Designing a minibinder against ATP-dependent Clp protease proteolytic subunit 2

The target is ATP-dependent Clp protease proteolytic subunit 2: MPVIPYVVESNGREERTYDIYSRLLKDRIIFLGQQVDDQISNALVAQMLFLQADDPKKDIHMYINSPGGSITAGMAIYDTMQFVSCDVATYCIGQAASMGAVLLTAGAKGKRFALPNARIMIHQPLAGMQGTAREVEIHVAELRRIKQRMNEIMIEHTGHSLEKIEEDTDRDRFMSADEACSYGLIDKVVKSVDD

The starting minibinder has 82 residues: GLEGFPKIEVEKLSKDKIRVIFEYHDPYEPDPDNFDYITLVVDKDKNVTLIPRDADGEGVNPDEDLLLDALPYSLKMMRLAQ

Co-folded model of the target and the binder:
């Protein structure tokens, strides 16, 4: 279990104790700091819905340090980012790979960032398959649907053609923060809080 | 008959199980002599396993149409191997 720091905040009359992530949530800062799975996905969805209810006009700030993971869980986060009225600004710290890169580029236009040493990686959806031949055929059909949807999302958020997206995601494609900016995955490399 | 596969190799693993390796050219691979592979393990009960490539991610997913073309041939080879 990682140690989660606590902070104490006083308003002059009472003290309130928060874990660090709850305190940052008060500032509309949420984290995808792990592999994408159902548990973190549900937590992020809940936080985005909460922040929209708290203030439907203020930005949500999502920090991403993720190798990717479950496509279904990732799509729940993606859909919620598009669903809420708030702009969701995205920030890559460390890495944004696979589904993590999709979520990074899905941030509000002009509000997709990476810190200078971030690493971004894109690739096509990955599948292992076993079963009867009929079951494998069913899985291939589902993989095709997923691949098509992921490509559509990438086209929408980067502006590249289907052919270019298919070529660039055929195998793992690693990019520096600057390369991801030139590619259209992010809008700006930010070096300090004053940027 | 499998035009997308310049080379196909069948290896008998046991009396009830074979491995079939399909060589193909990835259309996005710039080196025409650098091939990718679909590897299927098939048993007598028609259970099929797609053997994944290594963790380095090269050639992770085969072309879906090529995979669908590979399945019937692999089942035929299992039947003939019995």
């Amino acid at each position: 279990m990682p140690v989660i720091p606590y902070v104490v905040e006083s308003n002059g009359r009472e003290e309130r104790t928060y874990d660090i992530y709850s305190r940052l949530l008060k500032d509309r800062i949420i984290f995808l700091g792990q592999q994408v799975d159902d548990q973190i996905s549900n937590a992020l969805v809940a936080q985005m819905l909460f922040l929209q209810a708290d203030d439907p006009k203020k930005d949500i700030h999502m920090y991403i340090n993720s190798p990717g993971g479950s496509i279904t869980a990732g799509m729940a986060i993606y859909d919620t980012m598009q669903f809420v009225s708030c702009d969701v600004a995205t920030y890559c710290i460390g890495q944004a790979a696979s589904m993590g890169a999709v979520l990074l580029t899905a941030g509000a236009k002009g509000k997709r960032f990476a810190l200078p040493n971030a690493r971004i990686m894109i690739h096509q959806p990955l599948a292992g398959m076993q079963g009867t031949a009929r079951e494998v055929e069913i899985h291939v059909a589902e993989l095709r649907r997923i691949k098509q949807r992921m490509n559509e999302i990438m086209i929408e958020h980067t502006g590249h053609s289907l052919e270019k997206i298919e070529e660039d995601t055929d195998r793992d494609r690693f990019m520096s923060a600057d390369e991801a900016c030139s590619y259209g995955l992010i809008d700006k490399v930010v070096k300090s809080v004053d940027d | 008959g499998l035009e997308g596969f310049p080379k196909i190799e069948v290896e008998k693993l046991s009396k009830d199980k074979i491995r079939v390796i399909f060589e193909y050219h990835d259309p996005y691979e710039p080196d025409p002599d650098n091939f990718d592979y679909i590897t299927l393990v098939v048993d007598k009960d028609k259970n099929v396993t797609l053997i994944p490539r290594d963790a380095d991610g090269e050639g992770v997913n085969p072309d879906e149409d090529l995979l669908l073309d590979a399945l019937p041939y692999s089942l035929k080879m299992m039947r003939l191997a019995q």

The site is a short target strand, M129 to T132, with a loop before it and a helix after it, plus a charged patch from E163 to R171. Binder strand 4 pairs with the target strand through backbone hydrogen bonds. Binder helix 1 lies against the target helix, bringing leucines to A133, V136 and V140 and acidic side chains to R144 and K147. Binder N61 meets the target loop, while D26, Y28 and D36 face the charged patch. Every residue numbered above 120 belongs to the target, and the rest belong to the binder.

All the structures and binding effects here are computed, not measured. Each design is made from, and compared with, the baseline, meaning the best design so far.

Design 1. In silico, the loop swaps Y28D and G59D lower affinity relative to the start. Binder Y28 originally rests against target E166, E167 and D170, while G59 has no lasting contact. The variant cannot be placed reliably, so its new contacts are unknown. A carboxylate facing that acidic patch would plausibly be repelled, though losing the glycine could also matter.

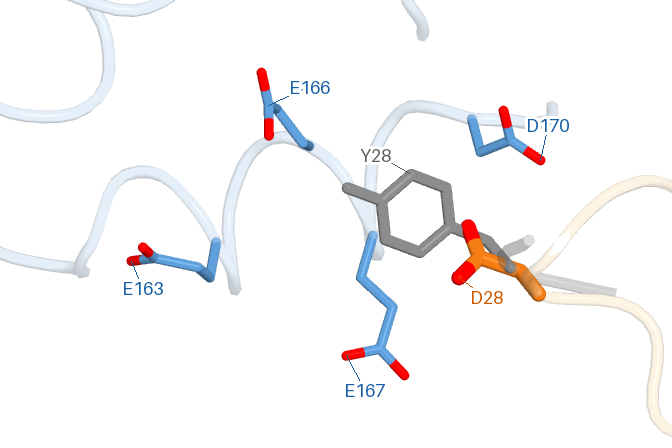
Y28D beside target E163, E166, E167 and D170, with the old side chain gray, the new one orange and target residues blue. Throughout, dashed lines are the polar contacts of just the one model drawn; the discussion ignores those that don't recur across predictions.

Design 2. With D26Q in a loop and N47M in strand 4, the variant is predicted to bind about as strongly as the baseline. Glutamine gives up the salt bridge to target R171, but also removes a negative charge near D170. Methionine settles against target G131 and T132, which asparagine only grazes. Nearby, binder T49 gains a hydrogen bond to Q130, and K46 loses its backbone bond to A133. Gains and losses may cancel, and neither swap is kept.

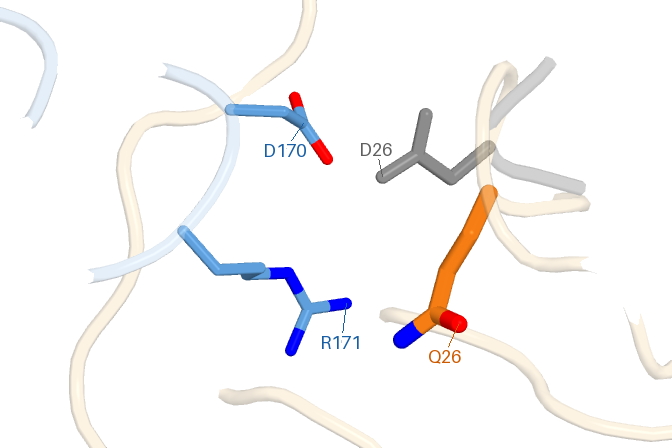
D26Q with target D170 and R171.

Design 3. For L67M, in helix 1, the prediction is strongly favorable. Leucine touches target M129 and V140; methionine keeps V140 and reaches A127 in place of M129. Binder V48 gains contact with V136 as L71 loses it, P52 meets A127, and N61 meets Q124. The flexible, unbranched chain probably fits better between the target's loop and helix, letting its neighbors settle. This becomes the baseline.

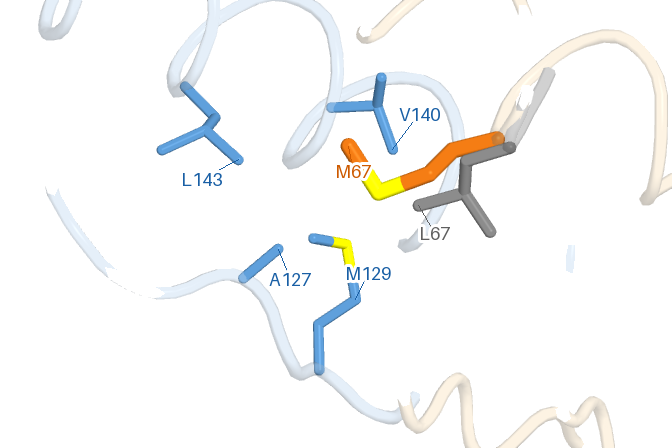
L67M among target A127, M129, V140 and L143.

Design 4. Variant V60F behaves in the model as a much weaker binder. Both valine and phenylalanine at this loop position lean on target R171. Binder N61 gains a backbone hydrogen bond to Q124, but Y28 loses the hydrogen bond it makes to E166 in the baseline. The larger ring may disturb the fit at the charged patch, although these small changes hardly explain so large a drop.

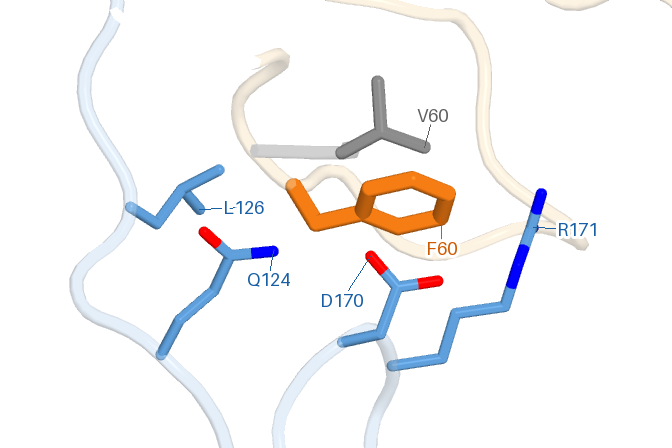
V60F with target Q124, L126, D170 and R171.

Design 5. When it comes to Y28K with N61Y, predicted binding gets far worse. In the baseline, binder Y28 lies along the acidic patch, and N61 hydrogen-bonds to the backbone of target P125 while touching Q124 and K147. No dependable arrangement emerges for the variant. Lysine may look suited to an acidic surface, but it lacks the ring's broad face, and tyrosine may be too large at 61. Either could be responsible.

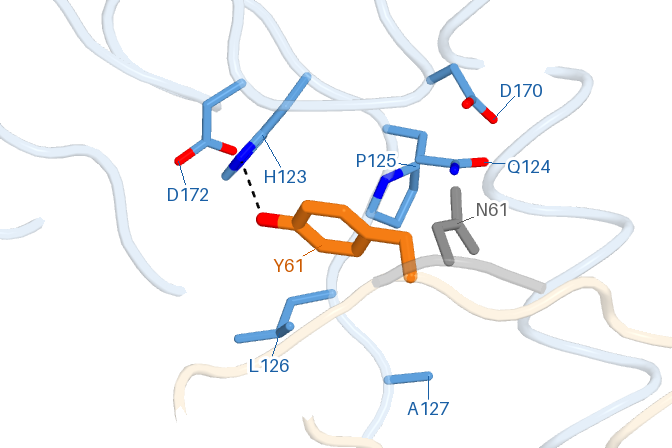
N61Y with target H123, Q124, P125, L126, A127, D170 and D172.

Design 6. What P52M and L71Y together do to computed binding is reduce it sharply. Binder P52, in strand 4, sits against target A127, and L71, in helix 1, against A133 and E137. The variant's position on the target is uncertain. Both swaps add bulk opposite an alanine, where the chains presumably approach closely, so crowding is a reasonable guess.

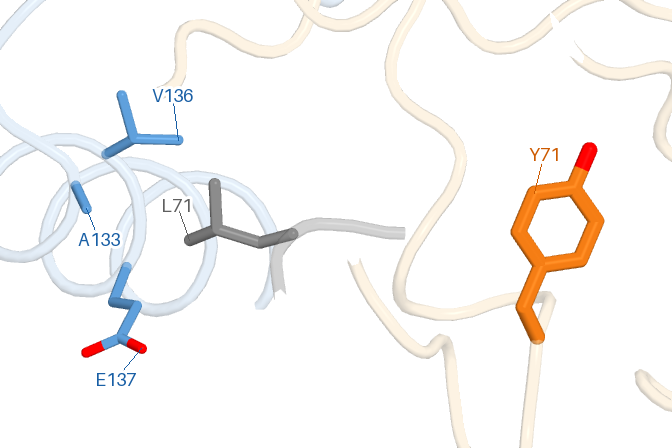
L71Y, laid onto the earlier design's pose, with target A133, V136 and E137.

Design 7. In silico, the M67F variant's affinity falls far below the baseline's. The ring keeps target V140 but trades A127 for V136. Binder L50 gains contact with M129, while E64 loses its packing against K147. Of leucine, methionine and phenylalanine, only methionine reaches A127, which suggests that shape matters here beyond simple hydrophobicity.

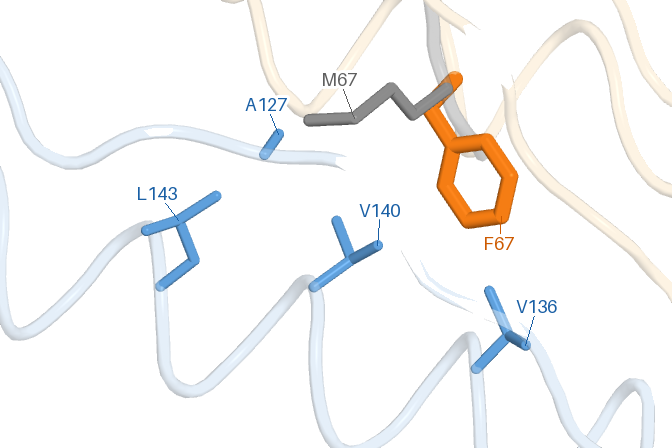
M67F among target A127, V136, V140 and L143.

Design 8. Carrying Y28N and E64Q, the variant is expected to bind far less strongly than the baseline. Binder E64, in helix 1, lies along target V140, R144 and K147 and forms a salt bridge with K147. Glutamine keeps the size but removes the charge, while asparagine at 28 removes the ring from the acidic patch. The model finds no trustworthy placement, and the two effects cannot be separated.

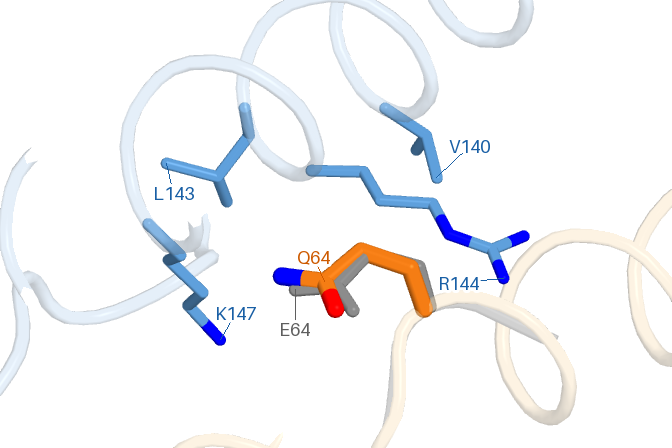
E64Q with target V140, L143, R144 and K147.

Design 9. For G59I, the prediction is strongly unfavorable. This loop glycine only brushes target L126, and the variant has no well-defined docking, so contacts do not explain the loss. The loop may need a backbone conformation that glycine allows and a branched side chain resists.

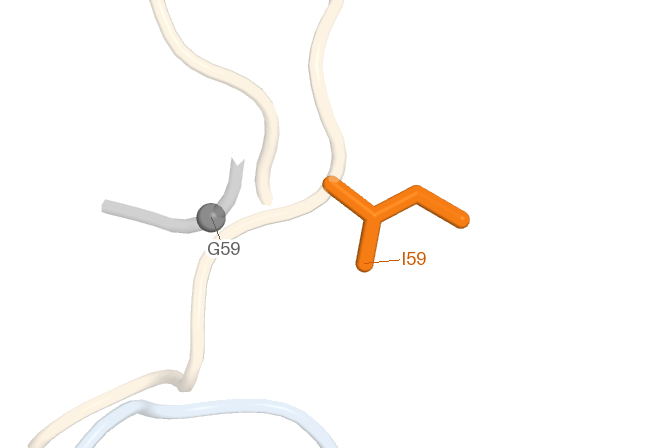
G59I, laid onto the earlier design's pose, with no target residue close enough to draw.

Design 10. Variant D36H is modelled as a badly compromised binder. The aspartate, in strand 3, forms a salt bridge with target R171, and histidine replaces this with a hydrogen bond. Binder Y28 also loses its hold on E166 and D170. The charge pair probably helps anchor this whole side of the interface, which a mostly neutral histidine would do less well.

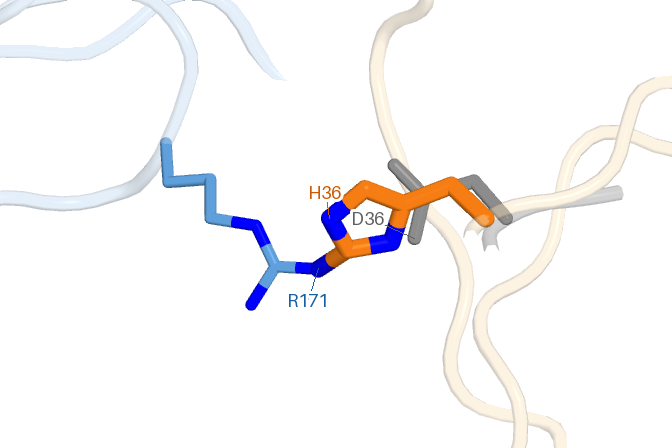
D36H beside target R171.

Design 11. With L71Q, predicted binding gets far worse. Binder L71 covers target A133 and E137, and the glutamine variant cannot be positioned with any certainty. A polar amide is likely a poor substitute in this helix-to-helix contact. A preference for a moderately sized aliphatic side chain would also fit the earlier tyrosine result, though that swap had a companion.

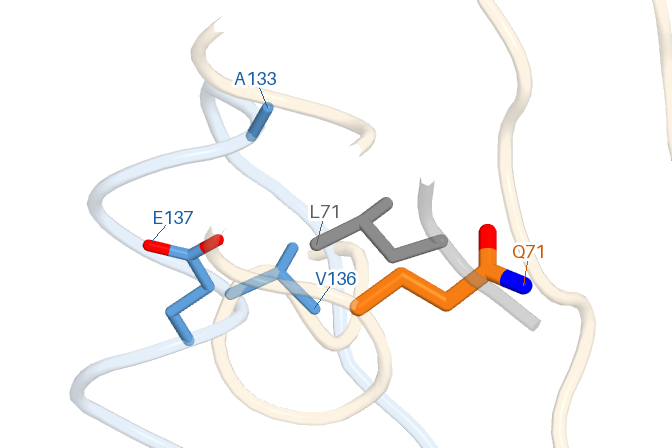
L71Q, laid onto the earlier design's pose, with target A133, V136 and E137.

Design 12. What L50I does to modelled binding is reduce it greatly. This strand 4 residue keeps its backbone hydrogen bond with target M129, and isoleucine even adds contact with M129 and V136. Binder E64, however, loses its packing against K147, as it does with M67F. Branching nearer the backbone may nudge helix 1, but the contacts do not clearly account for the size of the loss.

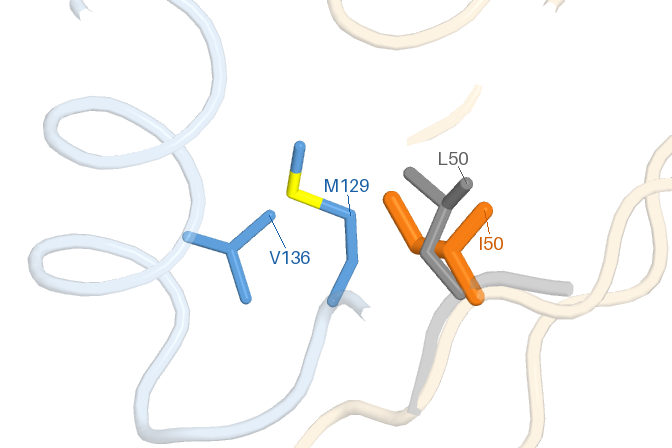
L50I with target M129 and V136.

Design 13. In silico, Y28N with N61L leaves affinity far below the baseline's. The swaps remove both the ring that meets target E166, E167 and D170 and the amide beside P125, and no reliable complex results. A leucine side chain cannot hydrogen-bond to the target backbone, which may hurt, but Y28N could equally be the cause.

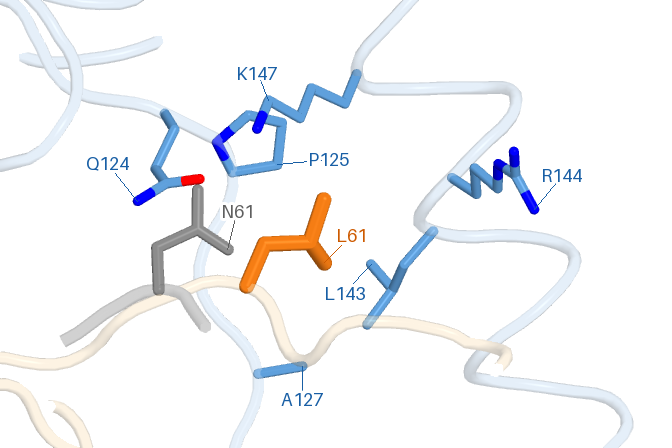
N61L with target Q124, P125, A127, L143, R144 and K147.

Design 14. With K46D and N61S, the variant is predicted to bind more strongly than the baseline. Position 46, in strand 4, keeps its backbone hydrogen bond with target A133 despite the charge reversal. Serine preserves the bond to the P125 backbone and the contact with Q124, adds L126, and hydrogen-bonds to K147 through both its backbone and its side chain. A smaller polar residue may let the loop seat more closely, though neither swap is tested alone. Both are carried into the new baseline.

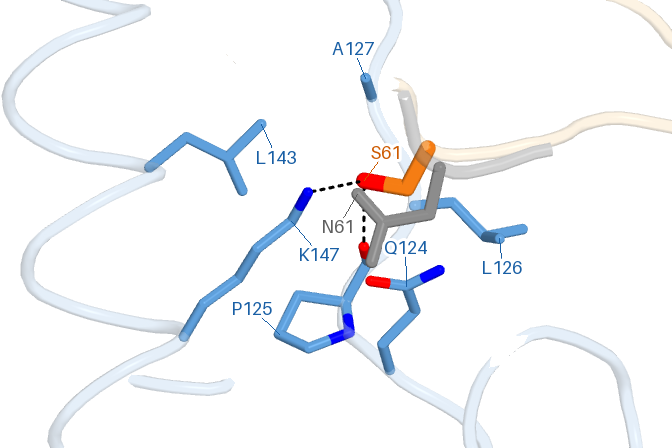
N61S with target Q124, P125, L126, A127, L143 and K147.

Design 15. For D46G with S61N, the prediction is unfavorable. Glycine loses the backbone bond to target A133 and only skims G131 to A133. Asparagine still bonds to the P125 backbone, but the hydrogen bonds to K147 disappear, including that from binder P62. Binder P52 also leaves G128, and L75 leaves A133. A looser strand and a poorer polar network could both contribute.

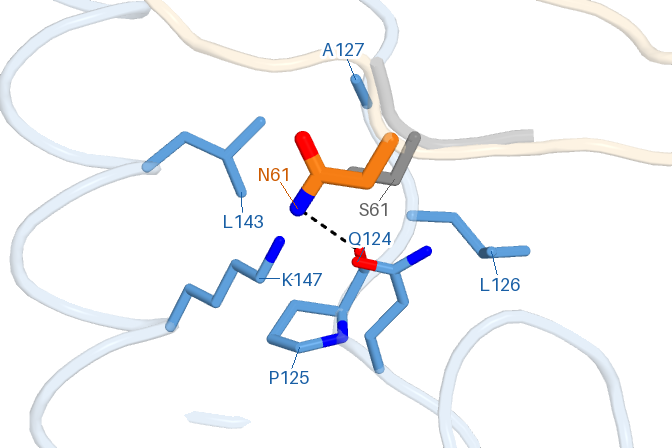
S61N with target Q124, P125, L126, A127, L143 and K147.

Design 16. The variant with D26K and V48L behaves computationally as a much poorer binder. Lysine loses the salt bridge to target R171 and brings a like charge near it. Leucine, in strand 4, keeps valine's backbone bond to G131 and its contacts with A133 and V136, yet binder D46 and L71 both lose their hold on A133. Since the design containing D26Q tolerates losing the salt bridge, repulsion at 26 or extra bulk at 48 seems the likelier cause.

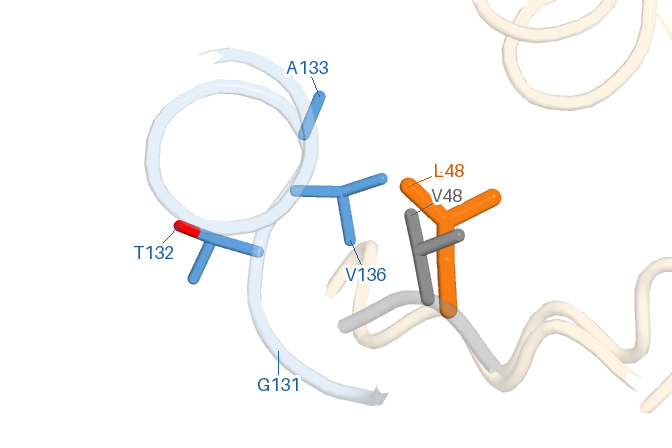
V48L with target G131, T132, A133 and V136.

The best overall is design 14, which carries K46D, N61S and L67M. It is predicted to bind far better than the start, and its interface is modelled with confidence.

Its sequence is: GLEGFPKIEVEKLSKDKIRVIFEYHDPYEPDPDNFDYITLVVDKDDNVTLIPRDADGEGVSPDEDLMLDALPYSLKMMRLAQ

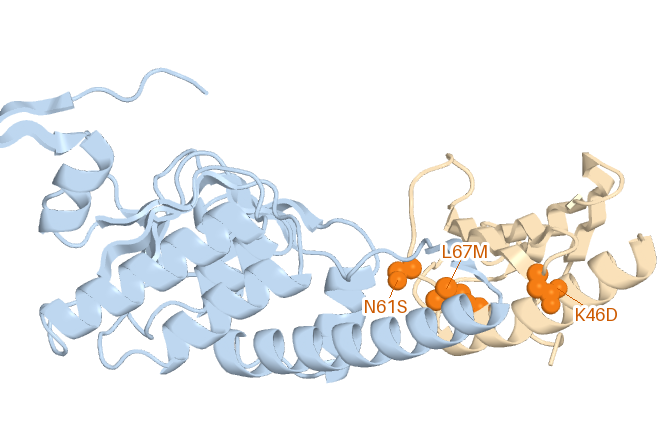
The whole final complex, with the target pale blue, the binder pale orange and the side chains that differ from the start as orange spheres.

The predictions favor a binder that extends the target's strand, with backbone hydrogen bonds from positions 46, 48 and 50 to target A133, G131 and M129. Aspartate, valine and leucine serve there, and even isoleucine at 50 is costly. Alongside, they favor a closely fitted nonpolar helix face: flexible methionine at 67 reaching A127 and V140, and leucines at 68, 71 and 75. Phenylalanine at 67 and glutamine at 71 are best avoided.

Around this core, the favored design pairs acids with the target's basic residues: E64 with K147, D65 with R144, and D26 and D36 with R171, the evidence being clearest for D36. It has a small hydrogen-bonding serine at 61 and a tyrosine at 28 against the acidic patch, though both preferences rest on paired swaps. In the loop leading to helix 1, the predictions favor keeping glycine at 59 and valine at 60, and avoiding added bulk.